Mutational analysis of a minibinder against a NUDIX hydrolase

The target was a NUDIX hydrolase from a Chloroflexota bacterium, or possibly one domain of it.

Target sequence: MDDGLEKFLSPLTVFEEETQIWPPLGTMRIRCYLTDKMPPVRYVSSARAVVIDGDQVLLVQDRDGVHIIPGGKLEPGESPEEAMRREVIEETGWSLVFCTPIGVLHFTHVRPMSEGQGTQPDFLQVVYAGIPGKYHPELRETDGYEIGAEFVSIDQVRQMTLGTGQETYIETAIKATSLSP

Starting binder sequence: MRVFHYEFKGYRFFVADKHVLIISPSGKRFLVELDKYGNVVDLETLLGDLDDEDAEVIRQFLEGLRKYWFYFR

Backbone model:
Amino acid sequence: MDDGLEKFLSPLTVFEEETQIWPPLGTMRIRCYLTDKMPPVRYVSSARAVVIDGDQVLLVQDRDGVHIIPGGKLEPGESPEEAMRREVIEETGWSLVFCTPIGVLHFTHVRPMSEGQGTQPDFLQVVYAGIPGKYHPELRETDGYEIGAEFVSIDQVRQMTLGTGQETYIETAIKATSLSP
Amino acid sequence: MRVFHYEFKGYRFFVADKHVLIISPSGKRFLVELDKYGNVVDLETLLGDLDDEDAEVIRQFLEGLRKYWFYFR
């Protein structure tokens, strides 16, 4: 692990860890952290937001029927916040009046027993909590992979299968966007 | 920019941002562009120019990459 990445992660506590097999890419270890600190941008591949409006969470549904919090990859020169805000508008049409970092996911390619993985550097995804601002339907991309974006009640979200760490990030975002949890 | 190097069935795949550089065992080179969701731009045109073995291996890798794109995205 790169020294700068180790320095950022070493004081943090992993609240969830999962190992997934991603054929043909290999085996991925995912570690989830809670933090309001930003990592060095050179380690960040993507950023996402848990956008909370009262008791509802903003989700995107892709063409496979999978629900996911909005976000995406950084473009050259973008900060994680800039990338997250751009992707949220592009995927959902919503701007944010407030956001704050709440965590990072750390991805590590682990070696198969019989093969090396080449140059597969570790990377981070930053998670933000956010509050929706204005709706800009004209800025939403409608020719892409996603088939819809909607606010879904938190009770319904708790019945869904989401990605690694997502339940904790949603609960954290509820607290971070509320004065009275 | 991070570059991820994968090897699959003798092919080498270099994934960086929204591009995949593919090097076949015979040394043929292909550059593939992905949209923000990991779908291949003009996939059928790409595959139609390849022999059957290249097309099948490349398809398998790109479909696998798309499946896990949420984490790279």
């Amino acid at each position: 692990m790169d020294d700068g990445l180790e320095k950022f992660l070493s004081p943090l506590t992993v609240f969830e860890e999962e190992t997934q097999i991603w054929p043909p890419l290999g085996t991925m270890r995912i570690r989830c952290y809670l933090t309001d600190k930003m990592p060095p941008v050179r380690y960040v591949s993507s950023a996402r937001a848990v956008v909370i409006d009262g008791d509802q969470v903003l989700l995107v549904q892709d063409r496979d029927g999978v629900h996911i919090i909005p976000g995406g990859k950084l473009e050259p020169g973008e900060s994680p916040e800039e990338a997250m805000r751009r992707e949220v508008i592009e995927e959902t049409g919503w701007s944010l009046v407030f956001c704050t970092p709440i965590g990072v996911l750390h991805f590590t390619h682990v070696r198969p027993m019989s093969e090396g993985q080449g140059t597969q550097p570790d990377f981070l995804q930053v998670v933000y909590a956010g509050i929706p601002g204005k709706y800009h339907p004209e800025l939403r991309e409608t020719d892409g992979y996603e088939i819809g974006a909607e606010f879904v009640s938190i009770d319904q979200v708790r019945q869904m299968t989401l990605g690694t760490g997502q339940e904790t990030y949603i609960e954290t975002a509820i607290k971070a966007t509320s004065l009275s949890p | 920019m991070r570059v991820f190097h994968y090897e699959f069935k003798g092919y080498r795949f270099f994934v960086a941002d929204k591009h995949v550089l593919i090097i076949s065992p015979s040394g043929k080179r292909f550059l593939v562009e992905l949209d923000k969701y990991g779908n291949v731009v003009d996939l059928e045109t790409l595959l139609g120019d390849l022999d059957d073995e290249d097309a099948e291996v490349i398809r398998q890798f790109l479909e696998g990459l798309r499946k896990y794109w949420f984490y790279f995205r």

All structures, and all gains, losses and neutral effects described here, were computed rather than measured.

Round 1 combined F8V, in the binder's first strand, with the loop mutations Y37F and R73H. Predicted binding was reduced relative to the starting design, which remained the parent (the best design so far). Neither could be placed reliably on the target, so no contacts explained the difference.

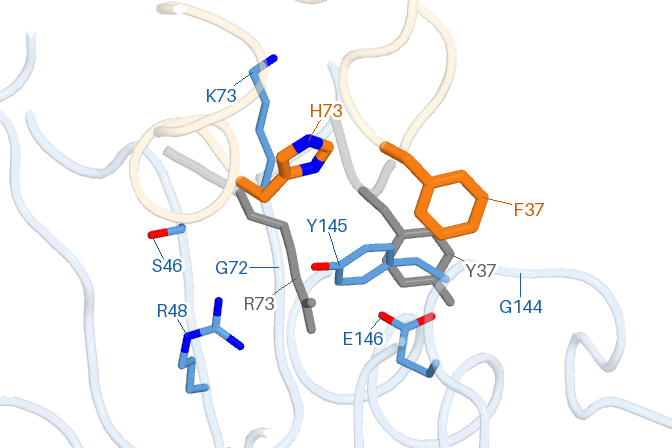
R73H and Y37F near target R48, K73 and Y145, with old side chains in gray, new ones in orange and target residues in blue. These views use one predicted model apiece and draw its polar contacts as dashes; the description keeps to bonds found in a majority of the models.

In round 2, F8W and the loop mutation D51T made the design less likely to bind, by the model. Its placement was still uncertain, and both mutations were discarded.

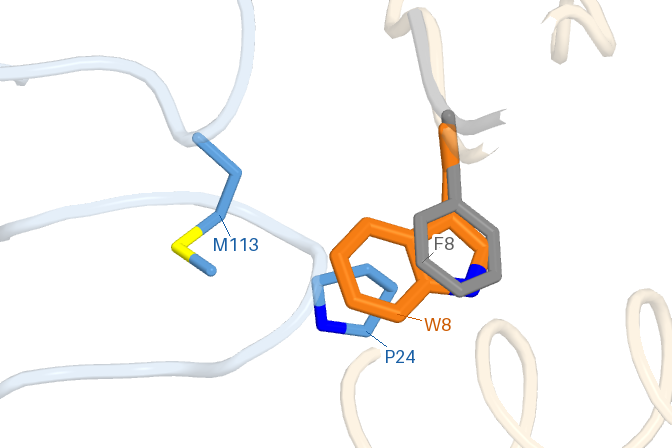
F8W beside target P24 and M113.

Round 3 tested R73Y at the binder's C terminus, and predicted binding was essentially unchanged. An aromatic final residue was not enough to define a binding mode in this background, and the parent was kept.

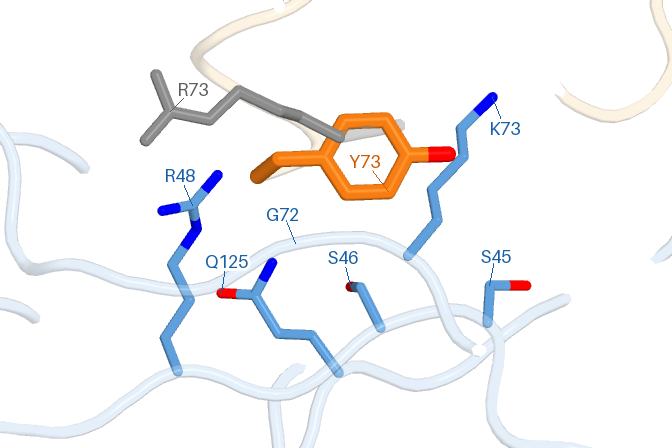
R73Y near target S45, S46 and R48, with the parent overlaid on the variant's pose.

Round 4 paired F61G, in the second helix, with F72M, in the C-terminal loop. Predicted binding was reduced, and the pair was dropped. Glycine may have destabilized the helix, but there was no dependable complex to interpret.

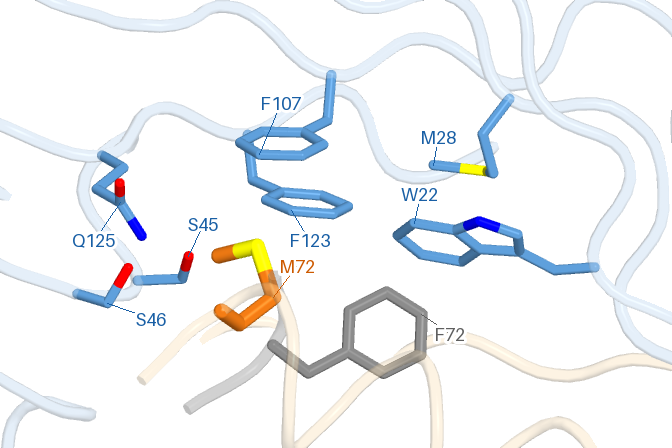
F72M among target W22, F107 and Q125.

The loop mutation K36Y and the helix mutation F61K, in round 5, also lowered predicted binding. The interface remained unresolved, and neither was retained.

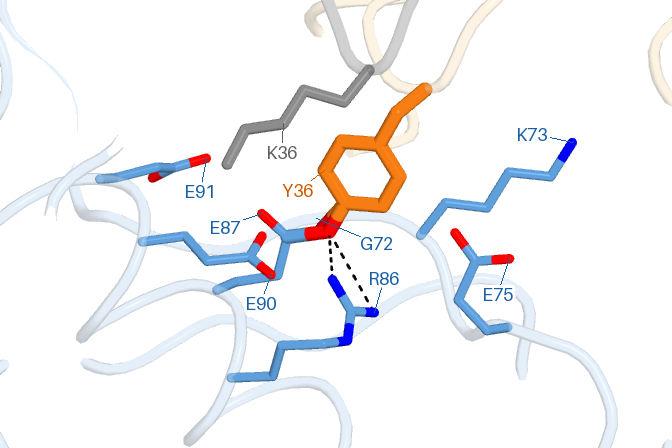
K36Y near target E87, E90 and E91.

Round 6 introduced K36I and R73E, leaving the design less likely to bind, by the model. Both removed a positive charge, but without a settled position on the target the loss could not be traced to a contact. The starting design was still the parent.

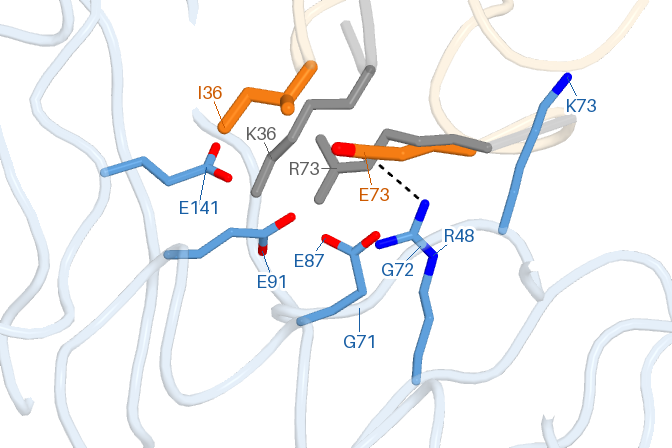
R73E and K36I with target R48, K73, E87 and E141.

Round 7 combined E7D, in the first strand, with F72D. Predicted binding was improved, and the binder took up a well-defined position for the first time. Binder D72 formed salt bridges with target R48 and K73, hydrogen-bonded to S46 and Q125, and lay against W22 and F107. Binder D7 had no consistent partner. A carboxylate that complemented this basic, polar patch was the likelier explanation, although the mutations were not tested separately. Both were carried forward.

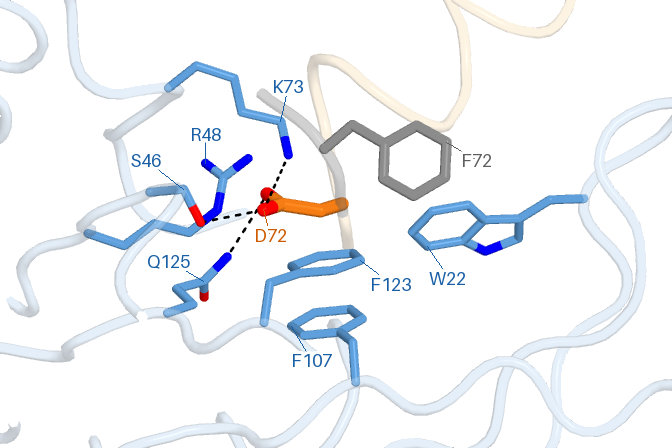
F72D among target W22, S46, R48, K73 and Q125.

In round 8, Y37W left predicted binding about the same. Binder Y37 had hydrogen-bonded to target E141 and touched G144, whereas the larger tryptophan spread over E141, D143, G144 and Y145 and hydrogen-bonded to E146. The binder's tail also adjusted: Y71 lost target Y145, and R73 came close to the like charge of target R48. Gains and losses may have cancelled, and tyrosine was kept.

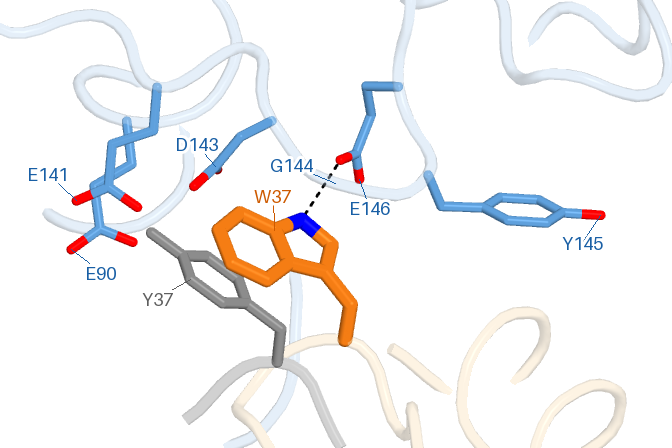
Y37W beside target E141, D143, G144, Y145 and E146.

Round 9 tested R2L in the N-terminal loop, which made the design more likely to bind, by the model. The arginine had rested on target Y43, P121 and F123, with hydrogen bonds to S45 and the D122 backbone. Leucine kept only the contact with P121, so the contacts alone did not explain the gain. A compact nonpolar side chain may have been less costly to bury there than a charged one. This variant became the parent.

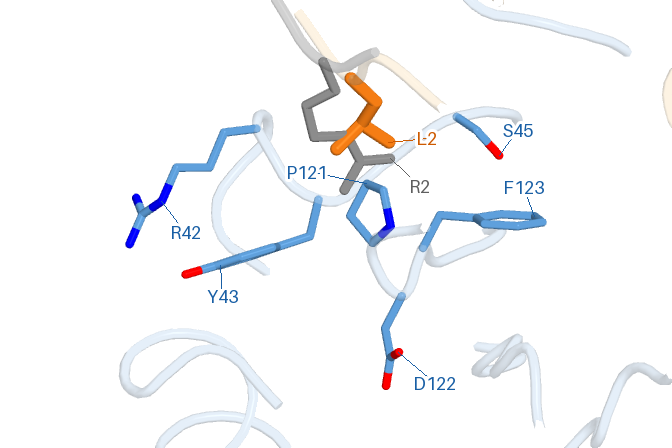
R2L near target Y43, S45, P121 and F123.

In round 10, the loop mutations V3S and K18L greatly reduced predicted binding, and the binder could no longer be positioned reliably. Binder V3 had only grazed target T119 and P121, while K18 had formed a salt bridge with target E75. Leucine could not make that bridge, but an effect of either mutation on the binder's own structure was also possible. Both were rejected.

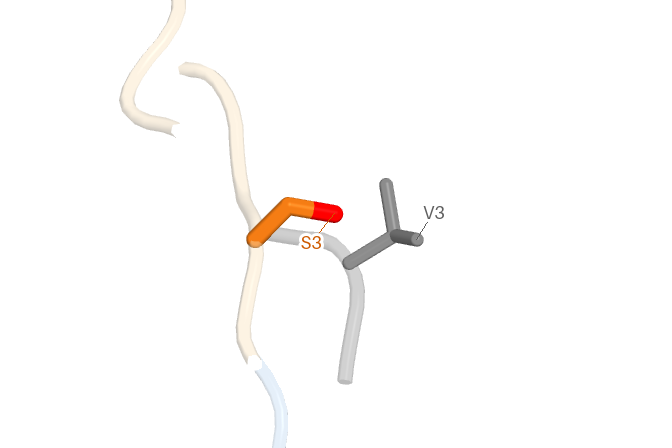
V3S, with no target residue near enough to be drawn.

Round 11 brought together Y68H, in the second helix, and R73F. Predicted binding was greatly improved. Binder R73 had sat against target R48, placing positive charges side by side. Phenylalanine instead nestled against target W22, L25 and F123, while its backbone hydrogen-bonded to S45 and S46. Binder H68 kept the tyrosine's contact with target W22 but lost P23. Exchanging repulsion for hydrophobic packing probably contributed, although this round did not separate the mutations. Elsewhere, binder D7 gained a hydrogen bond to the backbone of target Q117. The salt bridge from binder K18 to target E75 disappeared, suggesting that it was dispensable here. Both mutations entered the parent.

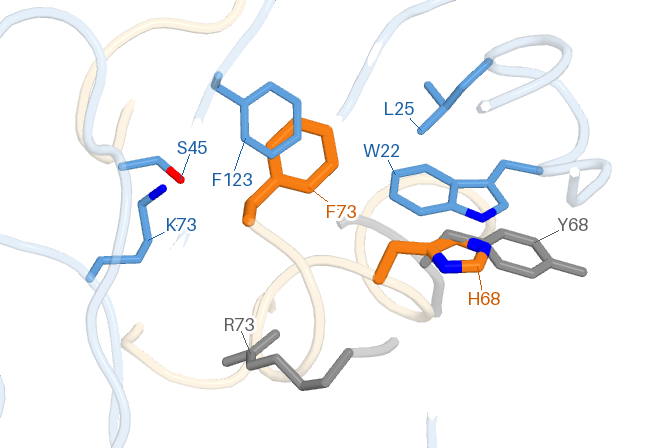
R73F and Y68H with target W22, L25 and F123, the parent overlaid on the variant's pose.

Round 12 combined L2Y, K36I and the second-helix mutation Q60R. The design was far less likely to bind, by the model, and had no clear binding mode. In the parent, binder L2 had touched target S45 and P121, Q60 had only brushed P24, and K36 had formed salt bridges with E87, E90 and E141. Removing the lysine from this acidic cluster was a plausible cause, though the other mutations may have contributed. None was kept.

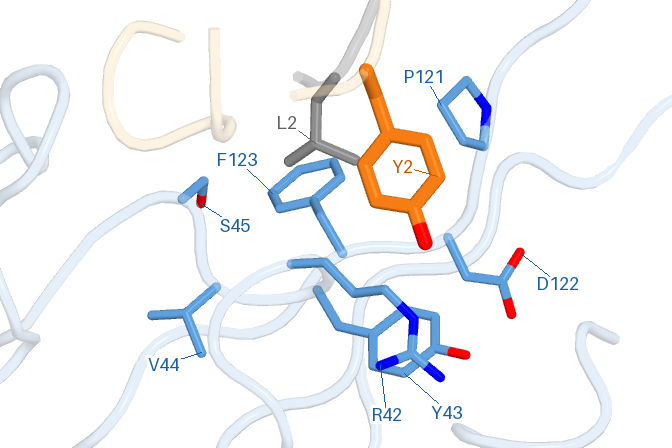
L2Y near target S45, P121 and F123, with the variant overlaid on the parent's pose.

F8W, K36Q and F73E, in round 13, sharply reduced predicted binding. Binder W8 touched target P24, as phenylalanine had. Neutral Q36 offered a hydrogen bond to target E141 in place of the lysine's salt bridges. Binder E73 paired with target K73, hydrogen-bonded to S45 and S46 and touched F107, but gave up W22, L25 and F123. The new polar contacts apparently did not make up for the lost charge pairing and aromatic packing, and the parent stood.

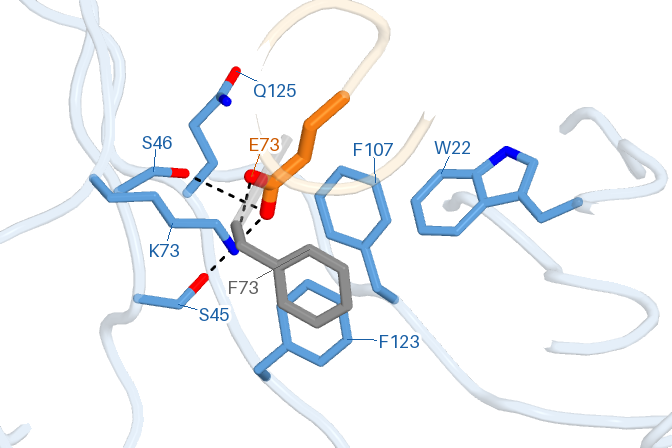
F73E near target S45, S46, K73 and F107, with the parent overlaid on the variant's pose.

Round 14 tested F61R alone. Predicted binding was greatly reduced, and the modelled complex became unreliable. Binder F61 had packed from the second helix against target P24 and L25. A charged side chain probably suited this nonpolar surface poorly and may also have disturbed the packing of the helix. Phenylalanine was retained.

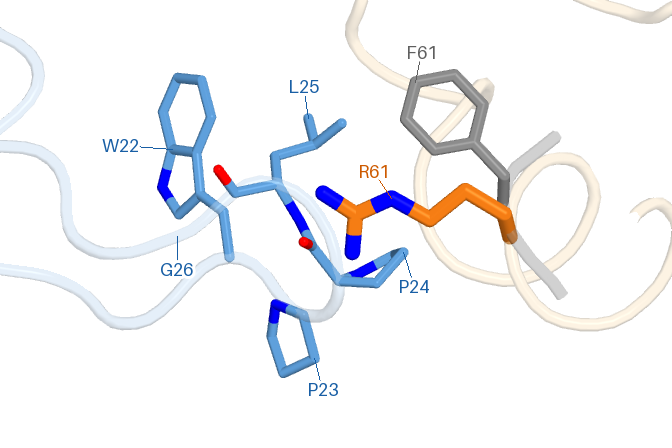
F61R beside target P24 and L25, with the variant overlaid on the parent's pose.

In round 15, F4L, K36Y and H68I made the design much less likely to bind, by the model, and left its placement uncertain. Binder F4, in the first strand, had fitted against target H109, Q120, P121 and F123, while K36 had engaged the target's acidic cluster and H68 had touched its W22. With these separate patches altered at once, no single mutation could be blamed. All were discarded.

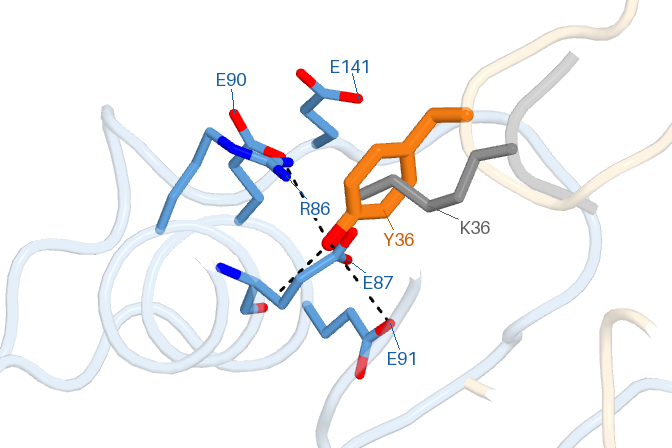
K36Y with target E87, E90, E91 and E141.

Round 16 combined S24T in the third strand, Q60E in the second helix and F70Y in the C-terminal loop. Predicted binding was improved. Binder Y70 preserved the packing against target E91 and I147 and the backbone hydrogen bond to R48, and it added a hydrogen bond to E91. As before, binder position 24 had no persistent contact and position 60 only skimmed target P24. Binder L2 also gained contact with target F123. The added hydroxyl at position 70 offered the most direct explanation, but its effect was not isolated. All three mutations were carried forward.

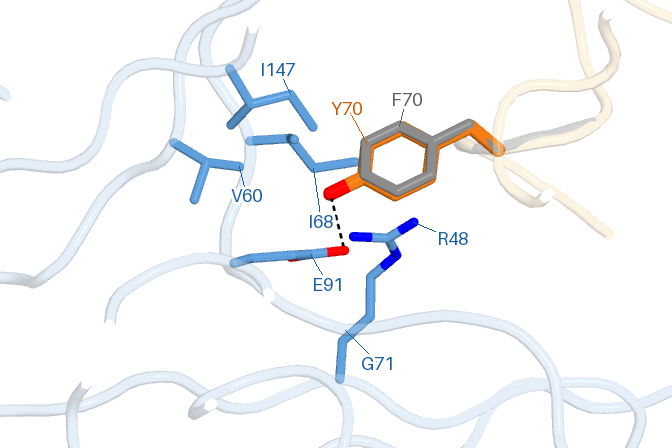
F70Y among target R48, E91 and I147.

Round 17 tested the reversion F73R, which greatly reduced predicted binding. The contacts of binder F73 with target W22, L25, F123, S45 and S46 gave way to a glancing contact with V66. The binder shifted, and its Y70 lost the hydrogen bonds to target R48 and E91. This single mutation supported the inference that phenylalanine anchored the tail and had contributed to the gain in round 11. The parent was kept.

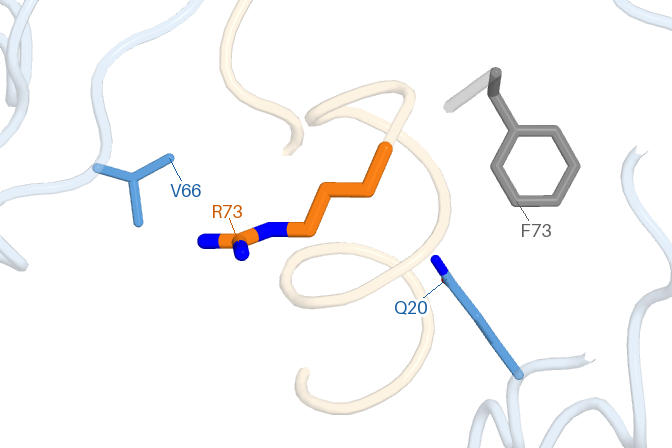
F73R near target Q20 and V66, with the parent overlaid on the variant's pose.

The best design overall came from round 16 and carried R2L, E7D, S24T, Q60E, Y68H, F70Y, F72D and R73F. It had a confidently predicted interface and was far more likely to bind than the starting design, by the model.

Final binder sequence: MLVFHYDFKGYRFFVADKHVLIITPSGKRFLVELDKYGNVVDLETLLGDLDDEDAEVIREFLEGLRKHWYYDF

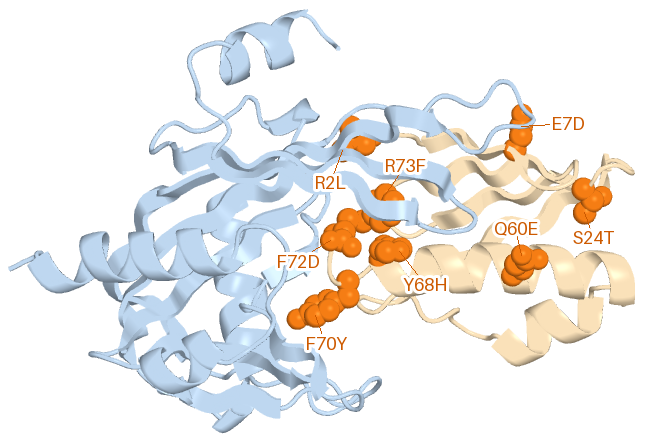
The final complex, with the target in pale blue, the binder in pale orange and side chains that differ from the start as orange spheres.

Against this target, the predictions favored a binder with a largely aromatic C-terminal loop. Phenylalanine at binder position 73 covered target W22, L25 and F123, and tyrosine at 70 combined ring packing with a hydrogen bond to target E91. Binder Y71, never varied, engaged target D62, V66 and I68. Aspartate at 72 accompanied the first defined binding mode, although in the final complex it only packed against target W22 and F107, so its early salt bridges may not have been required.

Outside that loop, the predictions favored lysine at binder position 36, facing target E87, E90, E91 and E141, phenylalanine at 61 against P24 and L25, and leucine at 2 beside P121. The binder's first-strand aromatics F4, Y6 and F8 added packing around target P24, H109, M113 and F123. The predictions disfavored arginine at binder positions 61 and 73, where nonpolar packing was available. Every variant lacking binder K36 also fared worse, always alongside other mutations, which suggested keeping a positive charge opposite the target's acidic cluster.